# Fitting a nanobody to the loops and helices of a STAS domain

A surface that mixes greasy and charged groups poses an awkward chemical problem. A binder has to cover the hydrocarbon while giving any polar group it buries a partner to replace water. The site here was such a surface, on a STAS domain-containing protein from Heliobacteriaceae, and the binder was a 124-residue nanobody. All the structures and outcomes below were predicted by computer, and none was measured in an assay.

The target sequence: MRFEKEGDRLILLIDTDLTANRVKEIVDEAKRRVAQQGEYDKLVIDLTRVQYIDSTGISFIIGLYKSTCGNGKNFRLTGLNEDLLGLFRLMKLDKIFDMSAAG

The starting nanobody: QVQLVESGGGLVQAGGSLRLSCAASRRDDSILVAAWFRQAPGKEREFVAKILIAFNSTTYGDSVKGRFTISRDNAEYLVYLQMDSLKPEDTAVYYCAAMRGYGRSDEVGGYQYWGQGTQVTVSS

Co-folded model of the target and the binder:
């Protein structure tokens, strides 16, 4: 997991699949970084390297969304492959998140 | 550990139908996707159909689309495969598979649970 700043955007780069074990490793740091007031206006989560996600991974993304929106910040997902894009549409998360496909 | 067991395979004439069933040894709410794969002699295991359990959302391999139907019954079996208009090219061992996440669901490597397979033979 890596963070990059681009102007007023905070970019969270997820480097592997979002499973319960991976989320356990990263959730505390991700929550702390996303909660920093005045550091950014928009969180972008880049899922380009993510091909597999379980229920814990989905809850992790929703948790970051709630934190960013609770602080009045914008939220975007990028890099969704076809399977994950289809899944998020089935969950109606495309109605809530600004999101785009890989490539 | 959940164990998967396929049934309903057999010999059928071209143009005929078979219904495959996949039993799970116990209910496992962590299973999110169920699927069928098949393997013909000397070939790689190939995706046939999948169902996203929470959404009842189905997807089919191109070679079986319009002829095969994947479905679920919440009571007894994890998943079924109705195979209609069978062709000799459908001759294979059919495997039930299940996974505890989403993504890579058209690939063998995405699935954690596999049955032992059931033989389907379609004669001309």

Residues are numbered sequentially along each chain, without an antibody numbering scheme.

In the starting model, the nanobody's CDR2 loop addressed the target's helical residues. Its Lys50 formed a salt bridge with target Asp83, its Phe55 lay against Leu87, Leu90 and Met91, and its Ser57 touched Leu90. CDR3 ran along a target loop containing Gln51, Tyr52 and Ile53. Each candidate carried one nanobody substitution and was compared with the current lead, the best design up to that point.

## The middle of CDR3

The predicted effect of p.Arg104Ala on binding was detrimental. Arg104 had rested against the target's Gln51 and made a backbone hydrogen bond to its Asp83. With alanine, the nanobody could not be placed reliably on the target. Removing most of the long side chain plausibly took away support for this stretch of the loop.

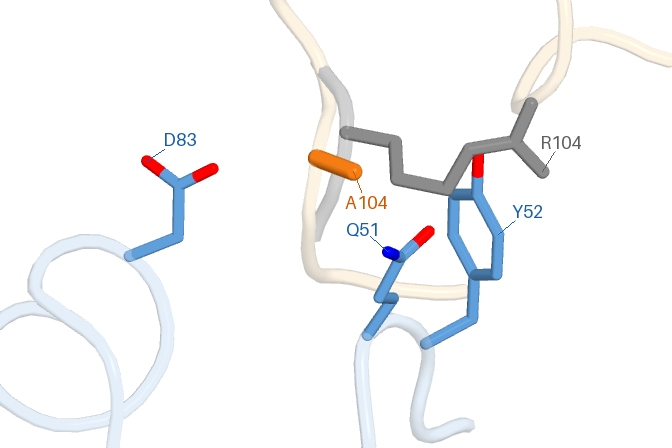
The p.Arg104Ala site with target Gln51, Tyr52 and Asp83, showing the old side chain in gray, the new one in orange and target residues in blue. The close-ups each come from a single predicted structure, whose polar contacts are dashed; only those that persist from model to model count as bonds in the text.

Next came p.Tyr102Ile, predicted to be a looser binder than the current lead. Tyr102 had paired its backbone with that of target Ile53 while packing against Ile58 and Leu87. The isoleucine candidate had no dependable binding geometry. Isoleucine is hydrophobic, but it is shorter and branches near the backbone, so it may have been a poor stand-in for a flat ring.

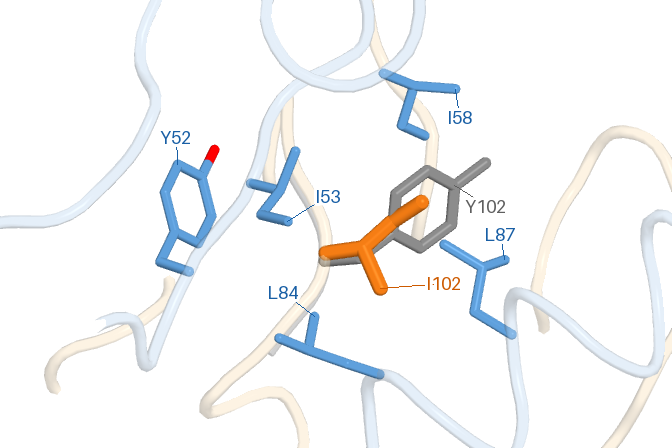
The p.Tyr102Ile site with target Tyr52, Ile53, Ile58, Leu84 and Leu87.

There was reason to expect that p.Gly101Phe made binding stronger. Glycine had offered a backbone hydrogen bond to target Tyr52, whereas phenylalanine packed against both Tyr52 and Thr19. Its neighbors adjusted too. Nanobody Arg104 and Gly110 gained backbone hydrogen bonds to Tyr52, and Arg104 also began to pack against it. Meanwhile, Tyr102 lost touch with target Ile58, and Arg104 gave up its bond to Asp83. The ring seemed to cover unused surface and gather CDR3 around Tyr52. This candidate became the lead.

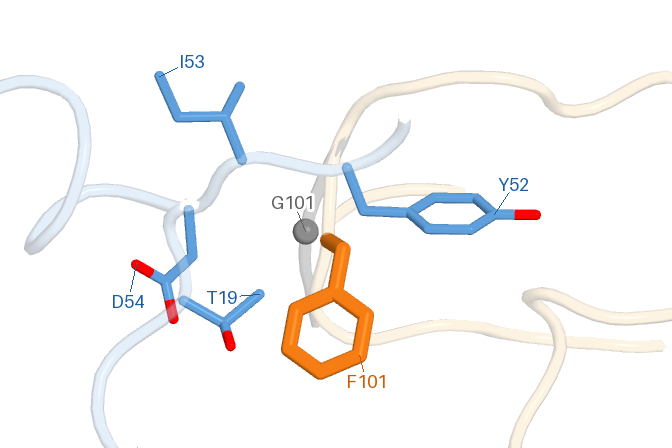
The p.Gly101Phe site with target Thr19, Tyr52, Ile53 and Asp54.

## CDR3 around the target's Tyr52

The modelled effect of p.Phe101Tyr was strongly detrimental. Phenylalanine's contacts with target Thr19 and Tyr52 gave way to an uncertain arrangement of the two proteins. Tyrosine adds only a hydroxyl, but that group takes up room and is costly to strip of water. Either could have mattered here.

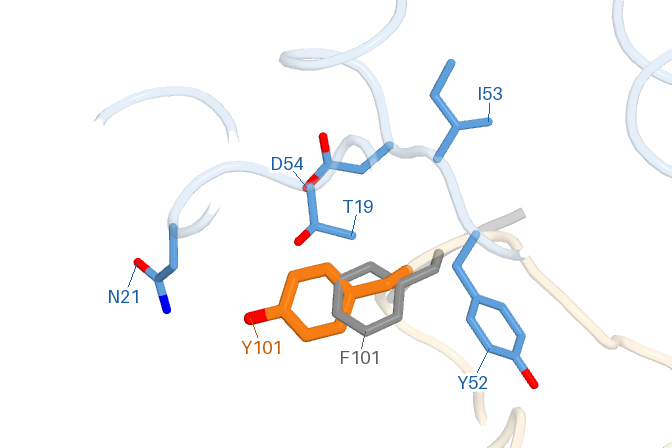
The p.Phe101Tyr variant overlaid on the earlier pose, with target Thr19, Asn21, Tyr52, Ile53 and Asp54.

The p.Arg100Val candidate was predicted to bind far more loosely than the lead. Arg100 had only grazed target Asp54, yet the valine version found no convincing way to sit on the target. So faint a contact did not explain the loss. Arginine may have helped through longer-range attraction or by shaping CDR3.

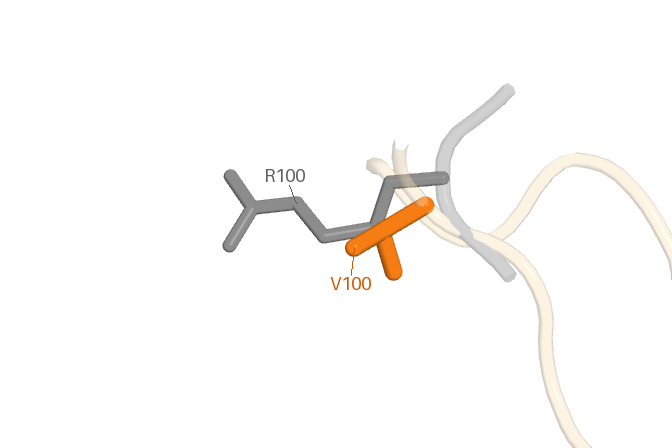
The p.Arg100Val variant overlaid on the earlier pose, with no target residue near enough to draw.

With p.Arg104Met, binding was expected to be much weaker. In this lead, Arg104 paired backbones with target Gln51, packed against Gln51 and Tyr52, and made a backbone hydrogen bond to Tyr52. Methionine left the complex poorly defined. Since it retains a long, flexible chain, this result and the alanine result together suggested a role for arginine's charged tip.

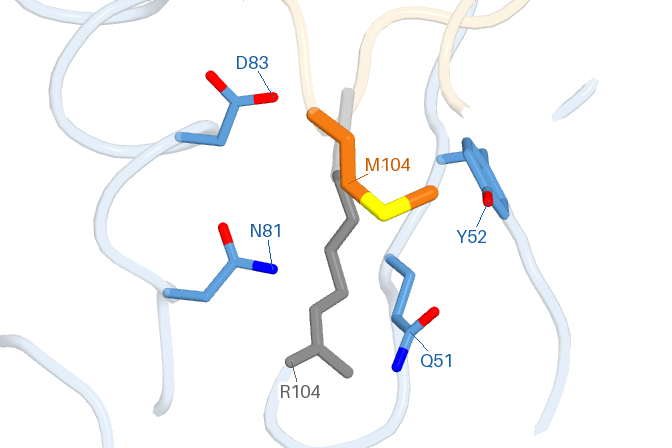
The p.Arg104Met site with target Gln51, Tyr52, Asn81 and Asp83.

The computed effect of p.Gly110Glu was unfavorable. Gly110 had made a backbone hydrogen bond to target Tyr52, and glutamate packed against that residue instead. A side chain may have kept the backbone from approaching closely enough, exchanging a well-aimed polar interaction for a less useful touch.

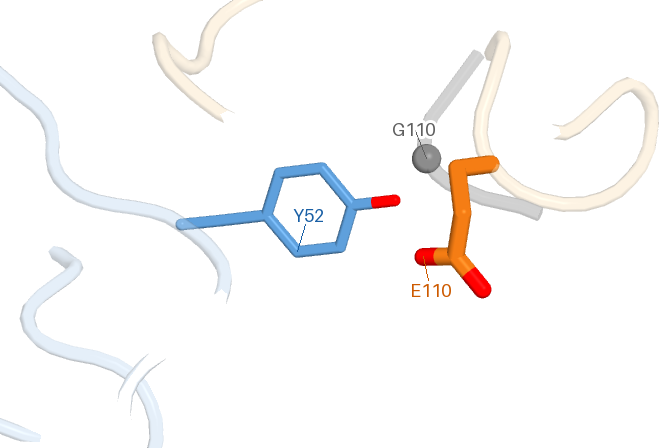
The p.Gly110Glu site with target Tyr52.

The substitution p.Phe101Val gave a far looser binder in the prediction. Where phenylalanine had spanned target Thr19 and Tyr52, valine yielded no trustworthy placement. Nonpolar character alone was evidently insufficient, and the ring's reach and flat shape probably mattered.

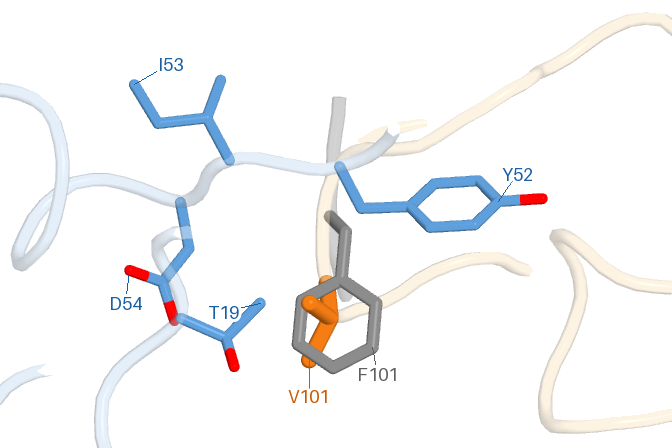
The p.Phe101Val variant overlaid on the earlier pose, with target Thr19, Tyr52, Ile53 and Asp54.

## The side facing Asp83

There was reason to expect that p.Gly103Glu weakened binding greatly. Gly103 had lain in light contact with target Gln51, Tyr52, Asp83 and Leu84, and with glutamate the docking became uncertain. Such close surroundings probably left little room for a side chain, and a negative charge near Asp83 could have added to the difficulty.

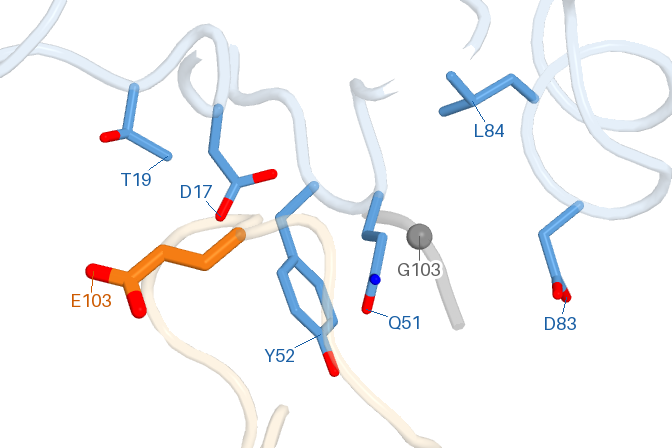
The p.Gly103Glu variant overlaid on the earlier pose, with target Asp17, Thr19, Gln51, Tyr52, Asp83 and Leu84.

The effect of p.Ser105Arg on predicted binding was detrimental. Ser105 had just brushed target Asp83, so a positive charge might have looked like a natural match. However, the arginine candidate settled into no reliable orientation. A salt bridge needs suitable geometry as well as opposite charges, and arginine may have been too bulky for this spot.

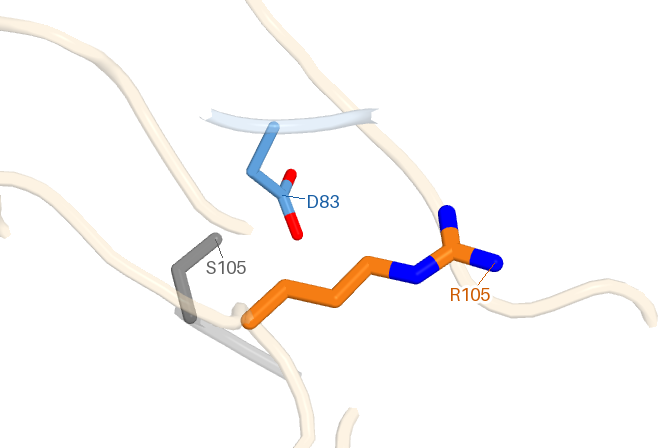
The p.Ser105Arg site with target Asp83.

## Behind the contact surface

In CDR1, p.Val33Ile produced a tighter predicted binder than the lead. Neither valine nor isoleucine kept up any contact with the target, and the one change elsewhere was the loss of Arg104's backbone hydrogen bond to target Tyr52. The contacts therefore did not account for the gain, though the extra carbon may have improved packing within the nanobody. The new lead carried both Ile33 and Phe101.

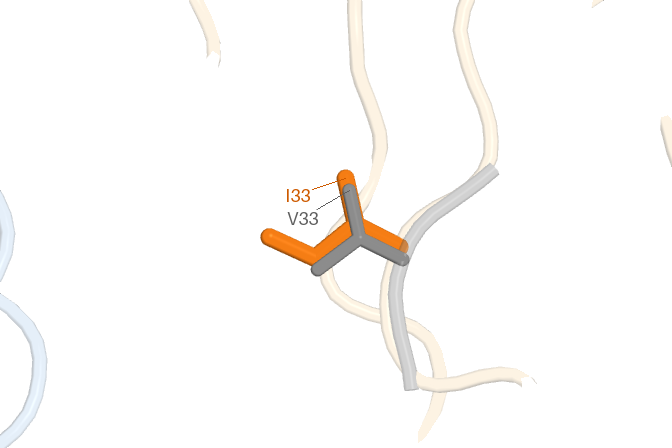
The p.Val33Ile site, with no target residue near enough to draw.

Back in CDR3, p.Glu107Gln was expected to make binding weaker. Neither residue touched the target consistently, leaving no direct explanation. Glutamine is close to glutamate in shape but has no charge, so the acid may have helped organize the nanobody's own loop.

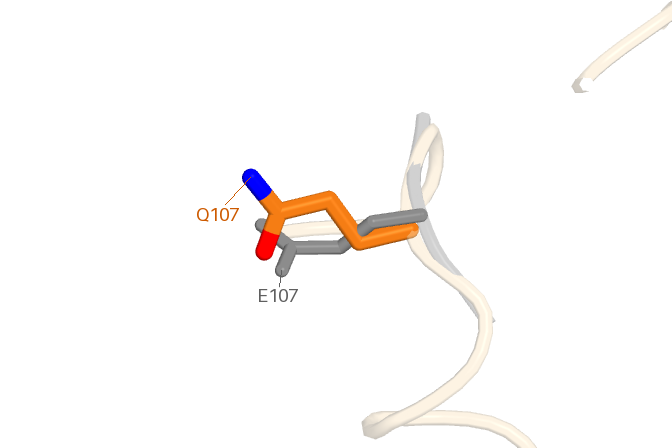
The p.Glu107Gln site, with no target residue near enough to draw.

## Along the loop from Gln51 to Asp54

Tried on the lead containing Ile33, p.Phe101Tyr had a strongly detrimental predicted effect. Phenylalanine had been touching target Asp54 as well as Thr19 and Tyr52, while tyrosine again left the binding mode unresolved. The change in CDR1 had apparently made the hydroxyl no easier to accommodate.

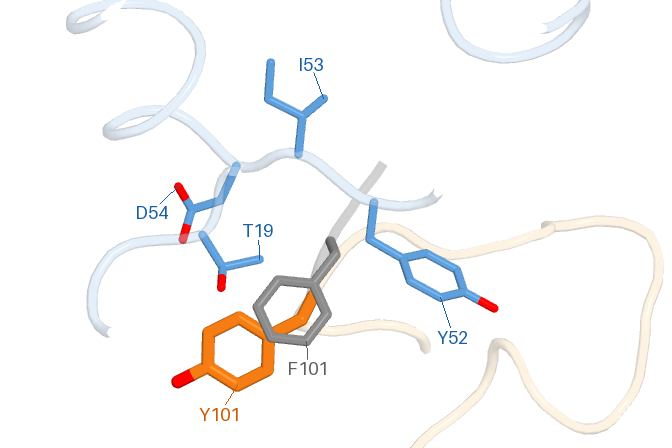
The p.Phe101Tyr variant overlaid on the earlier pose, with target Thr19, Tyr52, Ile53 and Asp54.

The p.Arg104Glu candidate was modelled as a much looser binder. Arg104 had been packing against target Gln51 and pairing with its backbone, but glutamate gave no well-defined complex. Alanine, methionine and glutamate all lacked arginine's positive charge, which may have suited the neighborhood of target Asp83 even without a salt bridge.

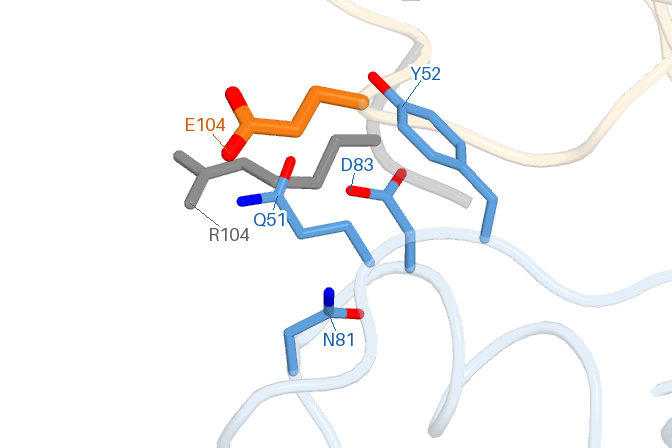
The p.Arg104Glu variant overlaid on the earlier pose, with target Gln51, Tyr52, Asn81 and Asp83.

## CDR3 between Asp83 and Tyr52

There was reason to expect that p.Asp106Ser strengthened binding. The nanobody's Asp106 had sat close to the target's Asp83, putting like charges together. Serine made no lasting contact with the target, so the benefit most likely came from relieving repulsion while keeping a small, polar residue. Ser106 joined Ile33 and Phe101 in the lead.

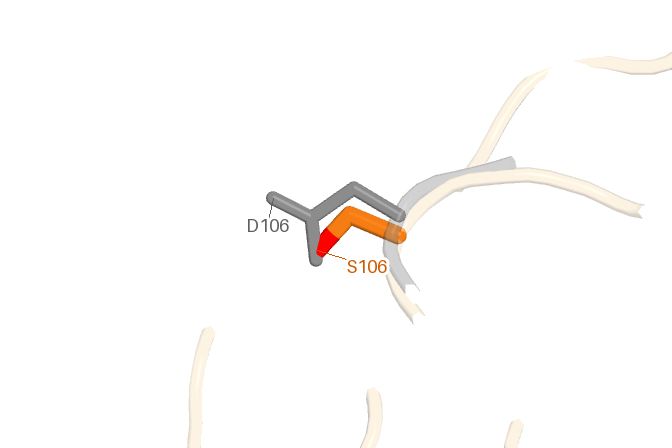
The p.Asp106Ser site, with no target residue near enough to draw.

The predicted effect of p.Gly110Ala was severely detrimental. Like glutamate before it, alanine replaced the backbone hydrogen bond to target Tyr52 with a packing contact. That a mere methyl group did so suggested a need for glycine itself, whether for its small size or for the backbone angles it allows.

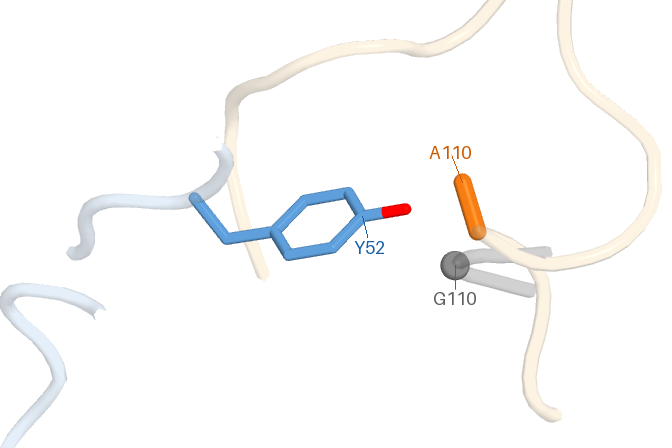
The p.Gly110Ala site with target Tyr52.

With p.Gly103His, the nanobody was predicted to bind far more loosely than the lead. Glycine had still been skimming target Gln51, Tyr52, Asp83 and Leu84, and the histidine version could not be positioned with confidence. Histidine and glutamate differ greatly in chemistry, which made crowding or lost backbone freedom the likelier shared cause.

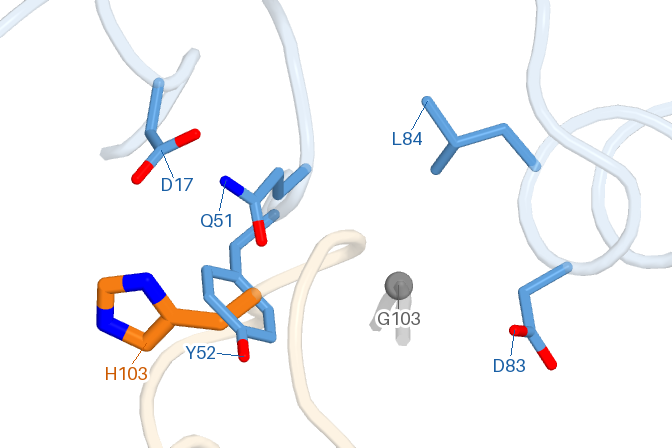
The p.Gly103His variant overlaid on the earlier pose, with target Asp17, Gln51, Tyr52, Asp83 and Leu84.

The substitution p.Met99Lys was expected to make binding much weaker. Met99 had lain against target Tyr52, whereas lysine produced no credible bound arrangement. The two side chains are similar in length, but lysine ends in a charge that prefers water and was probably ill suited to this snug contact.

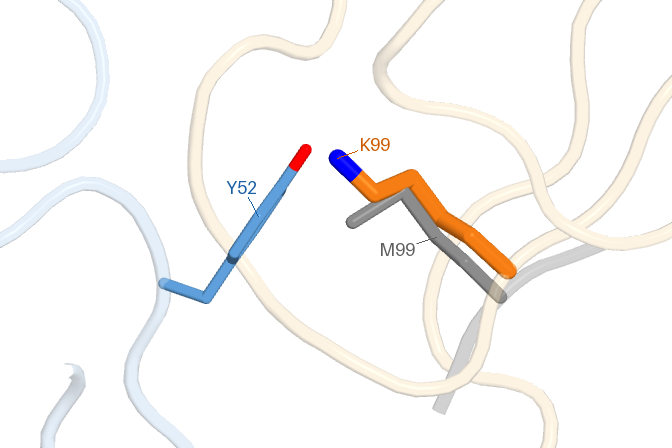
The p.Met99Lys site with target Tyr52.

On the lead containing Ser106, the computed effect of p.Phe101Tyr was strongly detrimental. This time tyrosine packed against target Thr19 and Tyr52, just as phenylalanine had, so the contacts did not explain the difference. A poorly accommodated hydroxyl remained a reasonable inference across all three backgrounds.

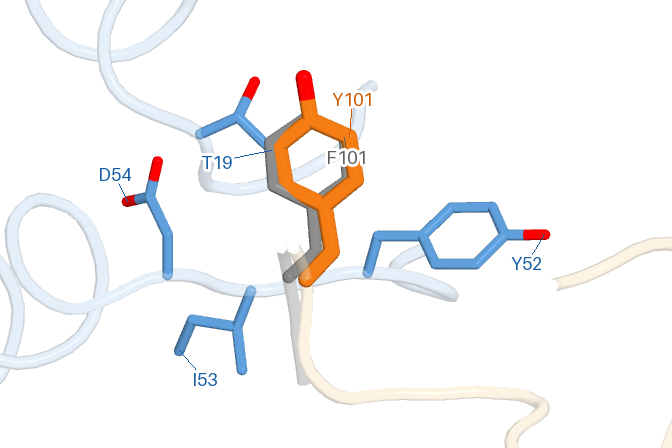
The p.Phe101Tyr site with target Thr19, Tyr52, Ile53 and Asp54.

## The whole interface

The best design overall was p.Val33Ile/p.Gly101Phe/p.Asp106Ser. It was predicted to bind far better than the starting nanobody, and its interface was modelled with confidence.

Its sequence: QVQLVESGGGLVQAGGSLRLSCAASRRDDSILIAAWFRQAPGKEREFVAKILIAFNSTTYGDSVKGRFTISRDNAEYLVYLQMDSLKPEDTAVYYCAAMRFYGRSSEVGGYQYWGQGTQVTVSS

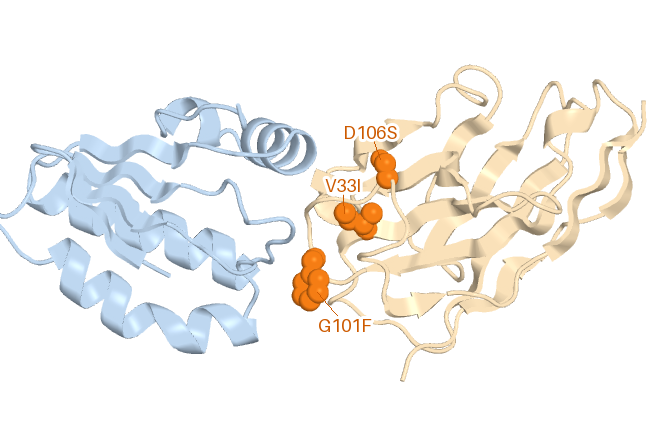
The final complex, with the target in pale blue, the nanobody in pale orange and the side chains that differ from the start as orange spheres.

The predictions favored a binder that surrounded the target's Tyr52. That meant an uncharged methionine at nanobody position 99, a phenylalanine at 101 reaching across to target Thr19, and a glycine at 110 free to make its backbone hydrogen bond. Beside these, Tyr102 paired backbones with target Ile53 and covered Leu87, while Arg104 paired backbones with target Gln51 and packed against Gln51 and Tyr52. In CDR2, Lys50 kept its salt bridge to target Asp83, and Phe55 and Ser57 stayed on the hydrophobic helical patch, although none of the three was varied.

Away from the main contacts, the models preferred Ile33, Arg100 and Glu107 in the nanobody, along with serine at 105 and 106. They disfavored side chains at 103 or 110, tyrosine or valine at 101, isoleucine at 102, lysine at 99, loss of the arginine at 104, and an acid close to the target's Asp83.